# Mutating an antibody Fv against a response regulator

The target is a response regulator, or possibly one domain of it: MARILLIEDSPTEAAVMVQLLERNGHQVTTAANAEDGIASCKRDKPDLVLMDIILPGMNGFQATRALTRDADTSHIPVLIISTKGQETDRVWGMRQGARDYIVKPPRESELVARIDALLGR

Its site combines acidic patches, a few basic side chains and a largely nonpolar loop.

The starting antibody Fv is: VH: QVQLVQSGAEVKKPGASVKVSCKASGYTFSDIAIHWVRQAPGQGLEWMGRINLGKDTAKYAPRLQDRVTMTRDTSTSTVYMELSSLRSEDTAVYYCAREEWDGDEFRFYWGQGTTVTVSS VL: DVVMTQSPLSLPVTLGQPASISCKSSQSIDEDITYLSINWFQQRPGQSPRRLIYEMTIRDSGVPDRFSGSGSGTDFTLKISRVEAEDVGVYYCMQVYQFTYTFGQGTRLEIK

A model of the two together, with the target as the first chain:
């Protein structure tokens, strides 16, 4: 139902996430780095961005800020994904404009519920 | 406070390999990227590649990808850089480095450097 | 391949006078994200480098306000408004883009 952009540099982790999201009815596009992900977001205007923090080059916090400061993409919710959720990591992500934050690996039901919430469902 | 502590100086002959360690300590993200940068005597900084402690990926500078391997030990928060088929041109100080959110600000941390001397 | 070109490579400066270091990238990237890619480092003699500026204009913690960064497109500048003795060292620009960190050749700042 929703068009989701996943920004993740690990092909293995991306494949797992794509399979999870597609079997839940979402269309997924991937980008392996922040710069390509930002370009894809501007071009394709997805309904939601799943953003890994640790990326080659530009990190996920910087990429989130770039998307939320740009009028063309600021309406698109960003859900940050992280291996472990330190409270300070979450606070900083939310200050960059992320709408939510989830710890890897997500439970399928938790991820689906958070995506639905961000999409207003 | 984050500290990056590297292994000690090495002297090697041409054709050998060297393995340098970098141990991260202090408060860190669970998903940490460590970069390796070297500096030959009197020369500038050269990026060698990066490895993530929490992922199975490494990326190497194209000029070095045939000779460099980066590995990790997540239980000790240690990364390793191994450079094979050493040449005299590989004589340099080897640094590990990372950018880290410390709970208040983003910081850029460098290890103390490891001198590798390749001599015939 | 991407190259960052610094000028000048050697910069003798009188104490208290301004200094300016230029850095030019051989690649053009999206103008909206160019500022995120630009960093400046200082390396004092015998020390590890330290970051001065990130995101083109933001001073790292503990960096004096006499340091400033600017730029657009492929051209970037580090300025020191009043050079002090402790500023002696080598200065590097670095562009981060996708999988690559690219350092400039360095600019050696010396006191006349």
């Amino acid at each position: 139902m929703a068009r989701i952009l996943l920004i993740e540099d690990s092909p293995t982790e991306a494949a797992v996430m794509v399979q999870l999201l597609e079997r839940n009815g979402h269309q997924v596009t991937t980008a392996a780095n922040a710069e390509d992900g930002i370009a894809s977001c501007k071009r394709d205007k997805p309904d939601l961005v799943l953003m890994d923090i640790i990326l080659p080059g530009m990190n996920g916090f910087q990429a989130t800020r770039a998307l939320t400061r740009d009028a063309d993409t600021s309406h698109i919710p960003v859900l940050i994904i992280s291996t472990k959720g330190q409270e300070t990591d979450r606070v900083w992500g939310m200050r960059q404009g992320a709408r939510d934050y989830i710890v890897k690996p997500p439970r399928e039901s938790e991820l689906v519920a958070r995506i639905d919430a961000l999409l207003g469902r | 406070q984050v500290q990056l502590v590297q292994s000690g100086a090495e002297v090697k002959k041409p054709g050998a390999s060297v393995k340098v360690s970098c141990k991260a300590s202090g408060y860190t993200f669970s998903d940490i990227a460590i970069h390796w940068v070297r500096q030959a005597p009197g020369q500038g900084l050269e990026w060698m590649g990066r490895i993530n402690l929490g992922k199975d990926t490494a990326k190497y500078a194209p000029r070095l990808q045939d000779r460099v391997t980066m590995t990790r030990d997540t239980s000790t928060s240690t990364v390793y850089m191994e450079l094979s088929s050493l040449r005299s041109e590989d004589t340099a100080v080897y640094y590990c480095a990372r950018e880290e959110w410390d709970g208040d600000e983003f910081r850029f941390y460098w290890g103390q450097g490891t001198t590798v001397t390749v001599s015939s | 391949d991407v190259v960052m070109t610094q000028s000048p490579l050697s910069l003798p400066v009188t104490l208290g006078q301004p200094a300016s270091i230029s850095c030019k990238s051989s690649q053009s990237i999206d103008e909206d994200i160019t500022y995120l890619s630009i960093n400046w480092f200082q390396q004092r003699p015998g020390q590890s480098p330290r970051r001065l500026i990130y995101e083109m204009t933001i001073r790292d913690s503990g960096v004096p306000d006499r340091f400033s960064g600017s730029g657009s497109g492929t051209d970037f500048t580090l300025k020191i408004s009043r050079v002090e003795a402790e500023d002696v060292g080598v200065y590097y620009c670095m562009q981060v883009y996708q999988f690559t960190y690219t350092f400039g050749q360095g600019t050696r700042l010396e006191i006349k």

Numbering is sequential along each chain. All structures and binding effects described here come from computation rather than measurement.

## Light-chain V96→N

What happens when a polar amide replaces this CDR-L3 valine?

Prediction: V96→N is expected to reduce affinity. Valine rests against target G57, whereas the mutant cannot be placed reliably on the target. A nonpolar side chain probably suits this loop better, and the starting design remains the running best.

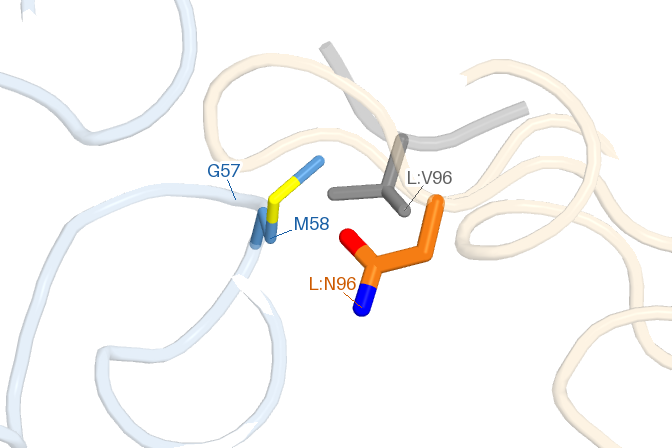
Light-chain V96→N near target G57 and M58, with the old side chain gray, the new one orange and target residues blue. Each close-up shows one of several predicted models, with close polar atoms joined by dashes; the text counts only contacts that most of the models share.

## Light-chain F99→R

How does arginine compare with phenylalanine in CDR-L3?

Prediction: F99→R gives a poorer predicted binder. The ring lies against target P56. With arginine the binding arrangement is uncertain, so a mismatch between a long, charged side chain and the proline surface is only an inference.

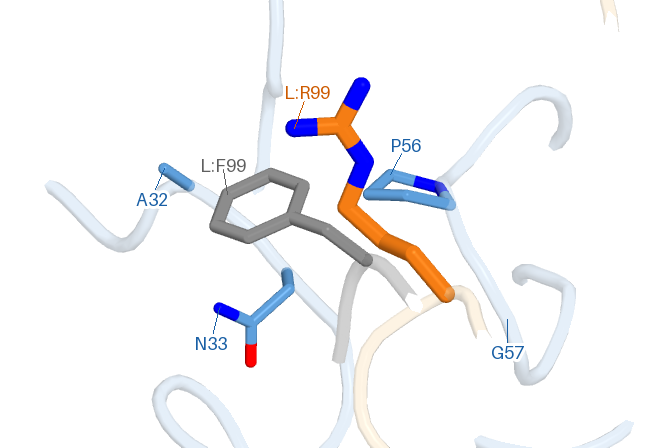
Light-chain F99→R near target A32, N33, P56 and G57.

## Light-chain Y35→L

What follows from exchanging this CDR-L1 tyrosine for leucine?

Prediction: With Y35→L, predicted binding is weaker. Tyrosine has no consistent target contact and the mutant yields no reliable complex, so contacts do not explain the loss.

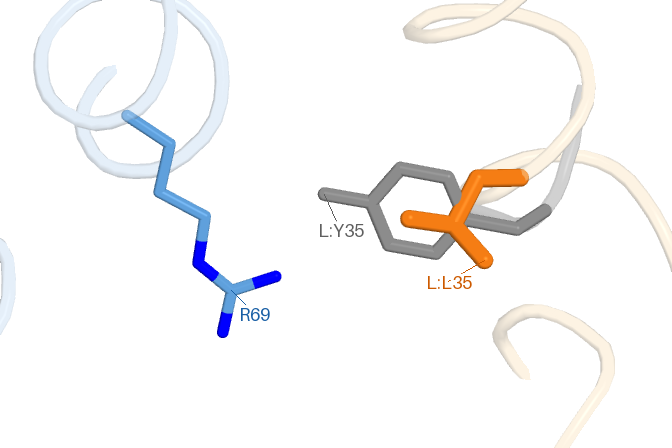
Light-chain Y35→L with target R69.

## Heavy-chain D56→S

How does removing a negative charge from CDR-H2 affect the design?

Prediction: D56→S is expected to reduce affinity. Aspartate does not steadily engage the target, and the serine design has no dependable placement, leaving the cause unresolved.

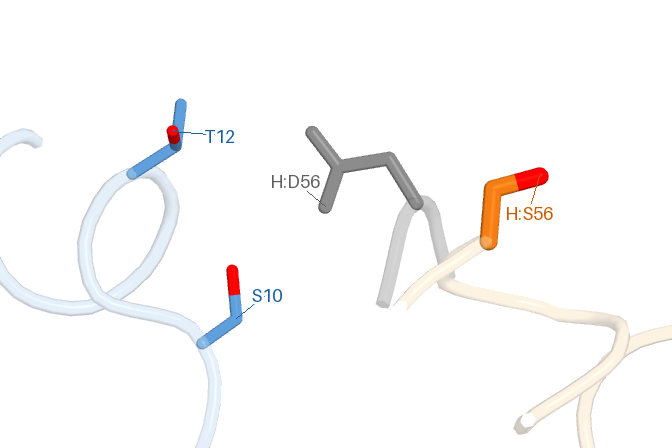
Heavy-chain D56→S with target S10 and T12.

## Light-chain Q98→K

What does a positive charge do at this CDR-L3 position?

Prediction: Q98→K makes a far better predicted binder and becomes the running best. Glutamine touches target N33 and hydrogen-bonds to D36, while its backbone bonds to E35. Lysine keeps that backbone bond, lies against all three residues, forms a salt bridge with target D36 and adds a backbone-to-backbone hydrogen bond with G57.

Matching this acidic patch with a positive charge appears to outweigh losses elsewhere: the salt bridge from heavy-chain R50 to target D9, and the packing of heavy-chain W101 against target T88 and of light-chain I33 against target E35.

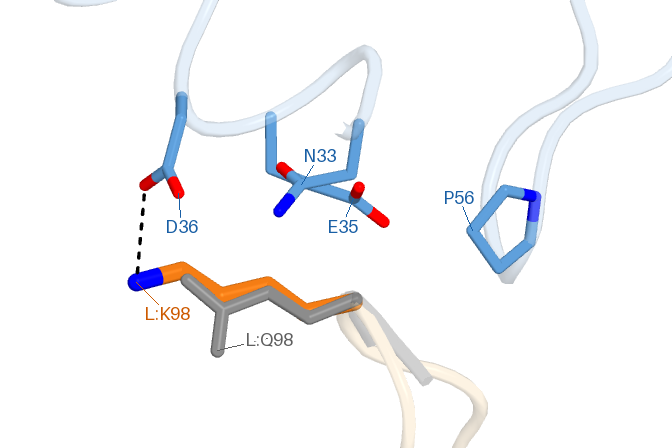
Light-chain Q98→K near target N33, E35, D36 and P56.

## Light-chain F99→G

With light-chain K98 in place, what happens if its neighbor loses its side chain?

Prediction: F99→G is expected to enhance affinity and is carried forward. Phenylalanine lies against target N33 and P56, while glycine only grazes P56 and G57. Light-chain Y101 now meets target G57, although light-chain K98 loses its backbone bond there. Heavy-chain R50 regains its salt bridge to target D9, and heavy-chain W101 reaches target K84. Less bulk or a more flexible backbone may let the surrounding residues settle better.

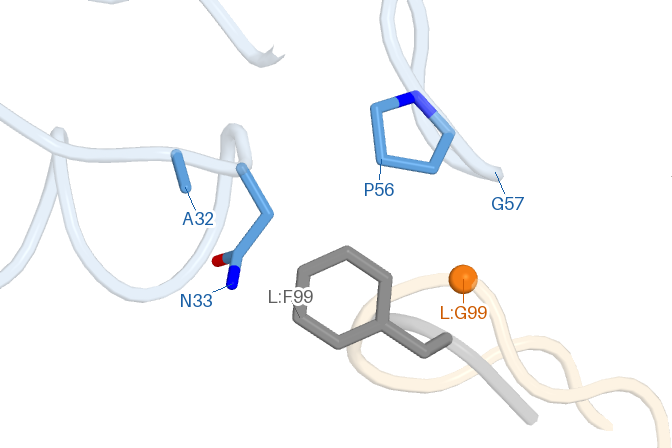
Light-chain F99→G near target A32, N33, P56 and G57.

## Light-chain Y101→S

How does a small hydroxyl side chain compare with this tyrosine?

Prediction: Predicted binding is weaker with Y101→S. Tyrosine covers target G57, but serine makes no lasting contact, and heavy-chain D31 stops packing against target T83. The ring probably supplies the reach needed to meet the exposed backbone at glycine.

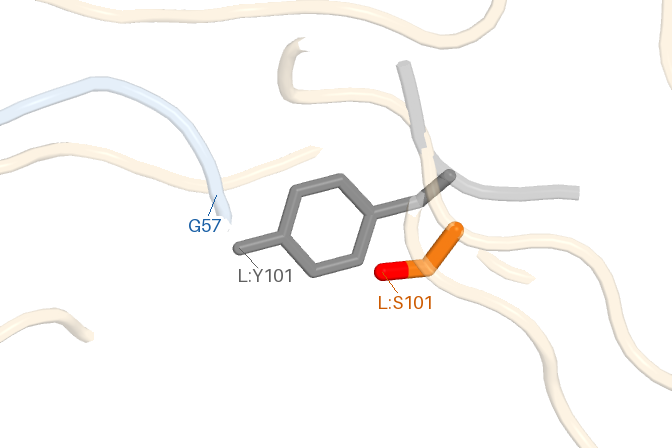
Light-chain Y101→S beside target G57.

## Light-chain Y101→T

What about threonine, which has a methyl group that serine lacks?

Prediction: Y101→T is also a poorer predicted binder than the running best. Contact with target G57 again disappears. Light-chain I33 gains packing against target E35, but heavy-chain R50 loses its salt bridge to target D9. Both mutations suggest that a short hydroxyl side chain cannot replace the ring.

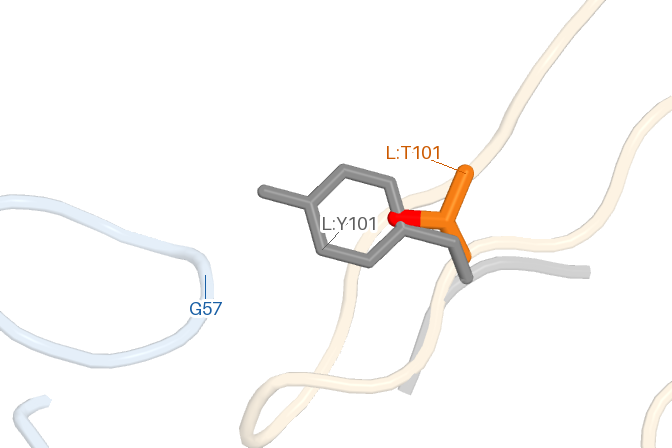
Light-chain Y101→T beside target G57.

## Light-chain K98→N

What is the effect of a short, neutral amide at position 98?

Prediction: K98→N is expected to reduce affinity sharply. Asparagine hydrogen-bonds to target N33 but gives up lysine's packing, its backbone bond to E35 and its salt bridge with D36. Packing also shifts in CDR-L1, and heavy-chain W101 loses its contact with target K84. Lysine outperforms both amides tried here, which points to charge combined with reach.

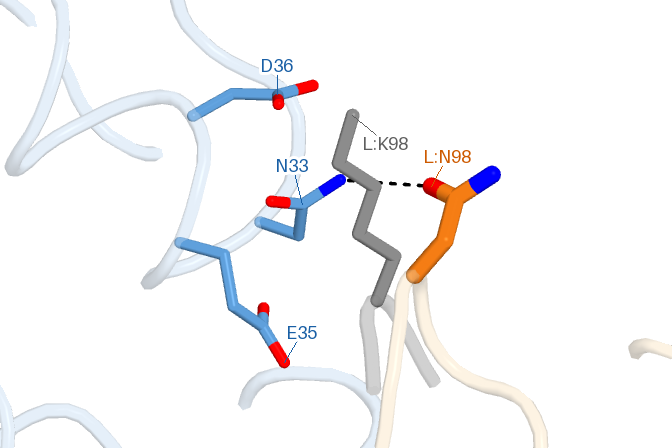
Light-chain K98→N near target N33, E35 and D36.

## Light-chain G99→S

What happens when position 99 gains a small polar side chain?

Prediction: G99→S weakens predicted binding. Where glycine only brushes the target, serine hydrogen-bonds to the P56 backbone, and heavy-chain A33 and N52 gain contacts too. However, the salt bridge from heavy-chain R50 to target D9 is lost, along with packing by light-chain K98 on target E35 and heavy-chain D31 on target T83. Even a small side chain here may disturb the wider fit.

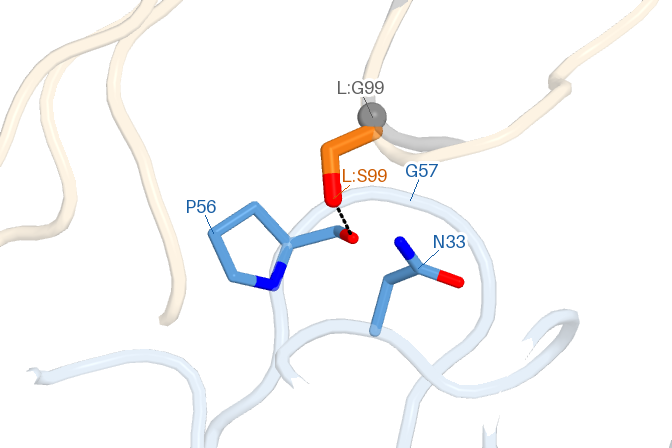
Light-chain G99→S near target N33, P56 and G57.

## Heavy-chain G54→P

How does rigid proline compare with flexible glycine in CDR-H2?

Prediction: G54→P leaves predicted binding about the same and is not kept. Glycine has no regular contact, whereas proline sits against target I54 and T83, and heavy-chain R50 gains a bond to the target L55 backbone. Heavy-chain D31 loses its own contacts with I54 and T83, so the gains and losses plausibly cancel.

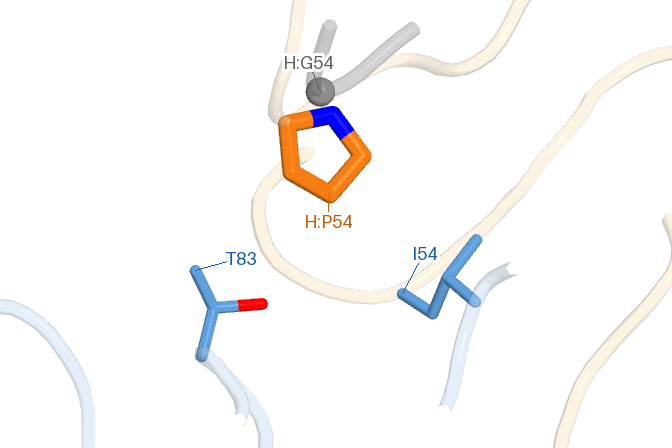
Heavy-chain G54→P near target I54 and T83.

## Light-chain E55→L

What follows from making this CDR-L2 position hydrophobic?

Prediction: E55→L produces a far poorer predicted binder. Glutamate hydrogen-bonds to target Q62 and forms a salt bridge with R65. Leucine's side chain can do neither, and no trustworthy complex emerges, suggesting that these polar contacts anchor the antibody.

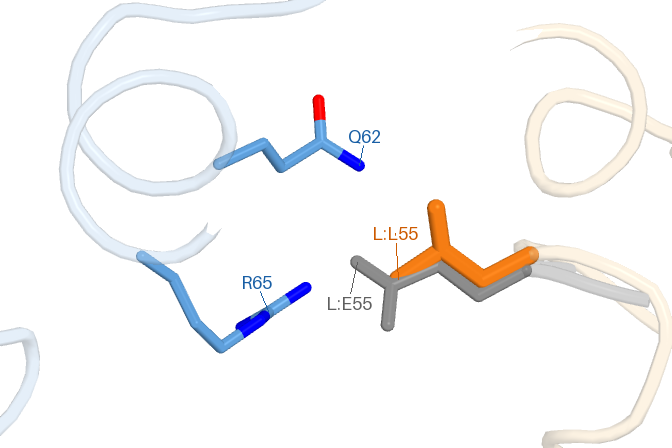
Light-chain E55→L, overlaid on the earlier design's pose, near target Q62 and R65.

## Light-chain D32→T

How does a neutral hydroxyl compare with this CDR-L1 carboxylate?

Prediction: Predicted binding is stronger with D32→T, which joins the running best. Aspartate forms a salt bridge with target K42 but sits near the negatively charged target D70. Threonine hydrogen-bonds to K42, probably relieving that repulsion, while light-chain D30 still supplies a salt bridge to the same lysine.

Elsewhere, heavy-chain R50 trades its salt bridge with target D9 for a bond to the L55 backbone. The heavy-chain G103 backbone bonds to target D89, although heavy-chain D102 now brings a like charge near that residue.

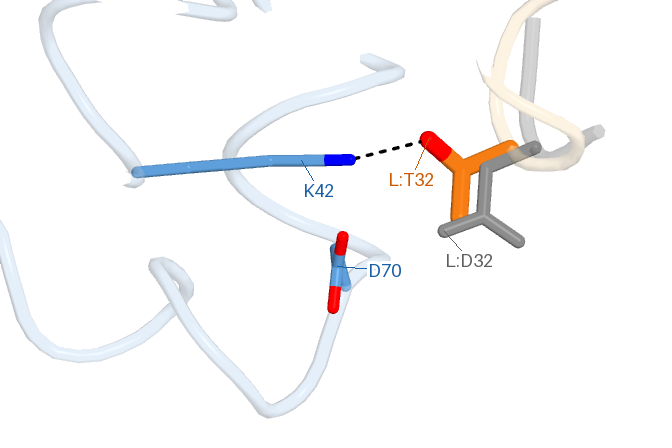
Light-chain D32→T near target K42 and D70.

## Heavy-chain W101→S

What happens when the large CDR-H3 tryptophan shrinks to serine?

Prediction: W101→S is expected to leave affinity essentially unchanged, and tryptophan stays. Its packing against target N59 and F61 disappears, as does the bond from heavy-chain R50 to target L55. Serine keeps the backbone hydrogen bond to target K84 and adds a side-chain bond to it, which may compensate.

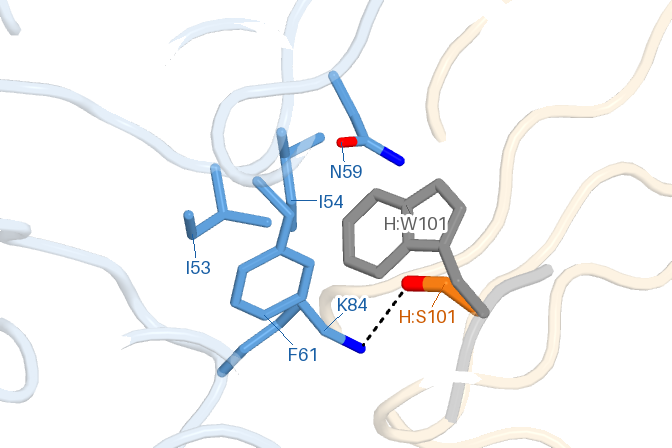
Heavy-chain W101→S near target N59, F61 and K84.

## Heavy-chain D31→E

What does lengthening this acidic CDR-H1 side chain do?

Prediction: D31→E gives a comparable predicted binder and is not adopted. Aspartate touches target I54 and hydrogen-bonds to T83, while glutamate lies against K84 instead. The exchange appears roughly even.

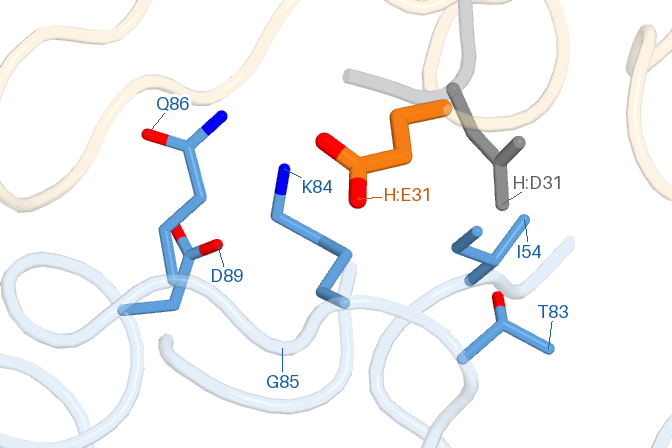
Heavy-chain D31→E near target I54, T83 and K84.

## Light-chain L36→F

How does an aromatic ring compare with this CDR-L1 leucine?

Prediction: L36→F is expected to reduce affinity. Phenylalanine keeps leucine's contacts with target M58 and Q62 and extends to R65 and A66. Across the interface, heavy-chain K55 stops packing against target I54, and heavy-chain R50 switches from target L55 back to D9. The extra bulk may shift the antibody unfavorably despite the broader local contact.

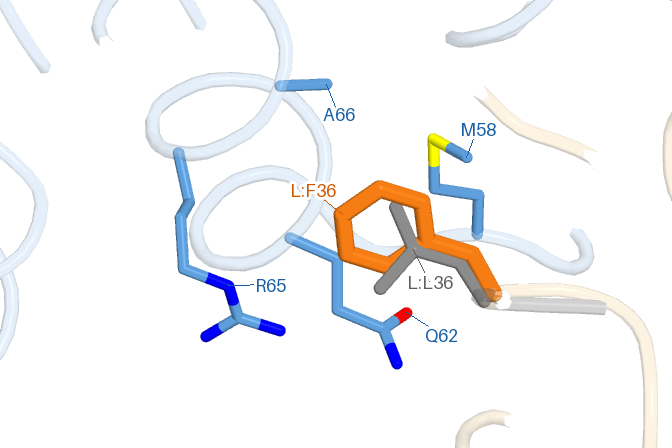
Light-chain L36→F near target M58, Q62, R65 and A66.

## Light-chain Q98→K + F99→G + D32→T

The overall best design carries these three mutations and is a far better predicted binder than the start: VH: QVQLVQSGAEVKKPGASVKVSCKASGYTFSDIAIHWVRQAPGQGLEWMGRINLGKDTAKYAPRLQDRVTMTRDTSTSTVYMELSSLRSEDTAVYYCAREEWDGDEFRFYWGQGTTVTVSS VL: DVVMTQSPLSLPVTLGQPASISCKSSQSIDETITYLSINWFQQRPGQSPRRLIYEMTIRDSGVPDRFSGSGSGTDFTLKISRVEAEDVGVYYCMQVYKGTYTFGQGTRLEIK

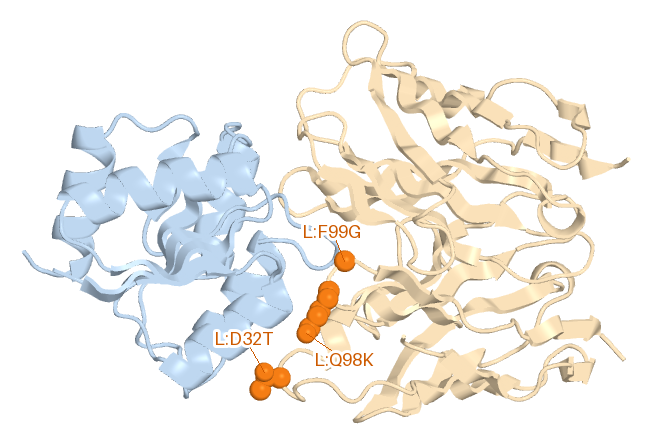
The final complex, with the target pale blue, the binder pale orange and light-chain Q98→K + F99→G + D32→T marked by orange spheres.

## What this target wants from a binder

On the light chain, the predictions favor a long, positive side chain at 98 facing target E35 and D36, glutamate at 55 facing target Q62 and R65, and a neutral hydrogen-bonding residue at 32 near target K42 and D70. Around the target loop from P56 to M58, they favor light-chain V96, L36 and aromatic Y101, with glycine at 99.

Heavy-chain K55 pairs with target E8, D9 and D52 in the model, although no mutation tests its importance. Heavy-chain positions 31, 54 and 101 tolerate the replacements tried.

The predictions argue most strongly against asparagine at light-chain 98 and leucine at light-chain 55. On that chain they also disfavor an amide at 96, a side chain at 99, small residues at 101 and extra bulk at 36. Light-chain Y35 and heavy-chain D56 appear worth keeping even without steady target contacts.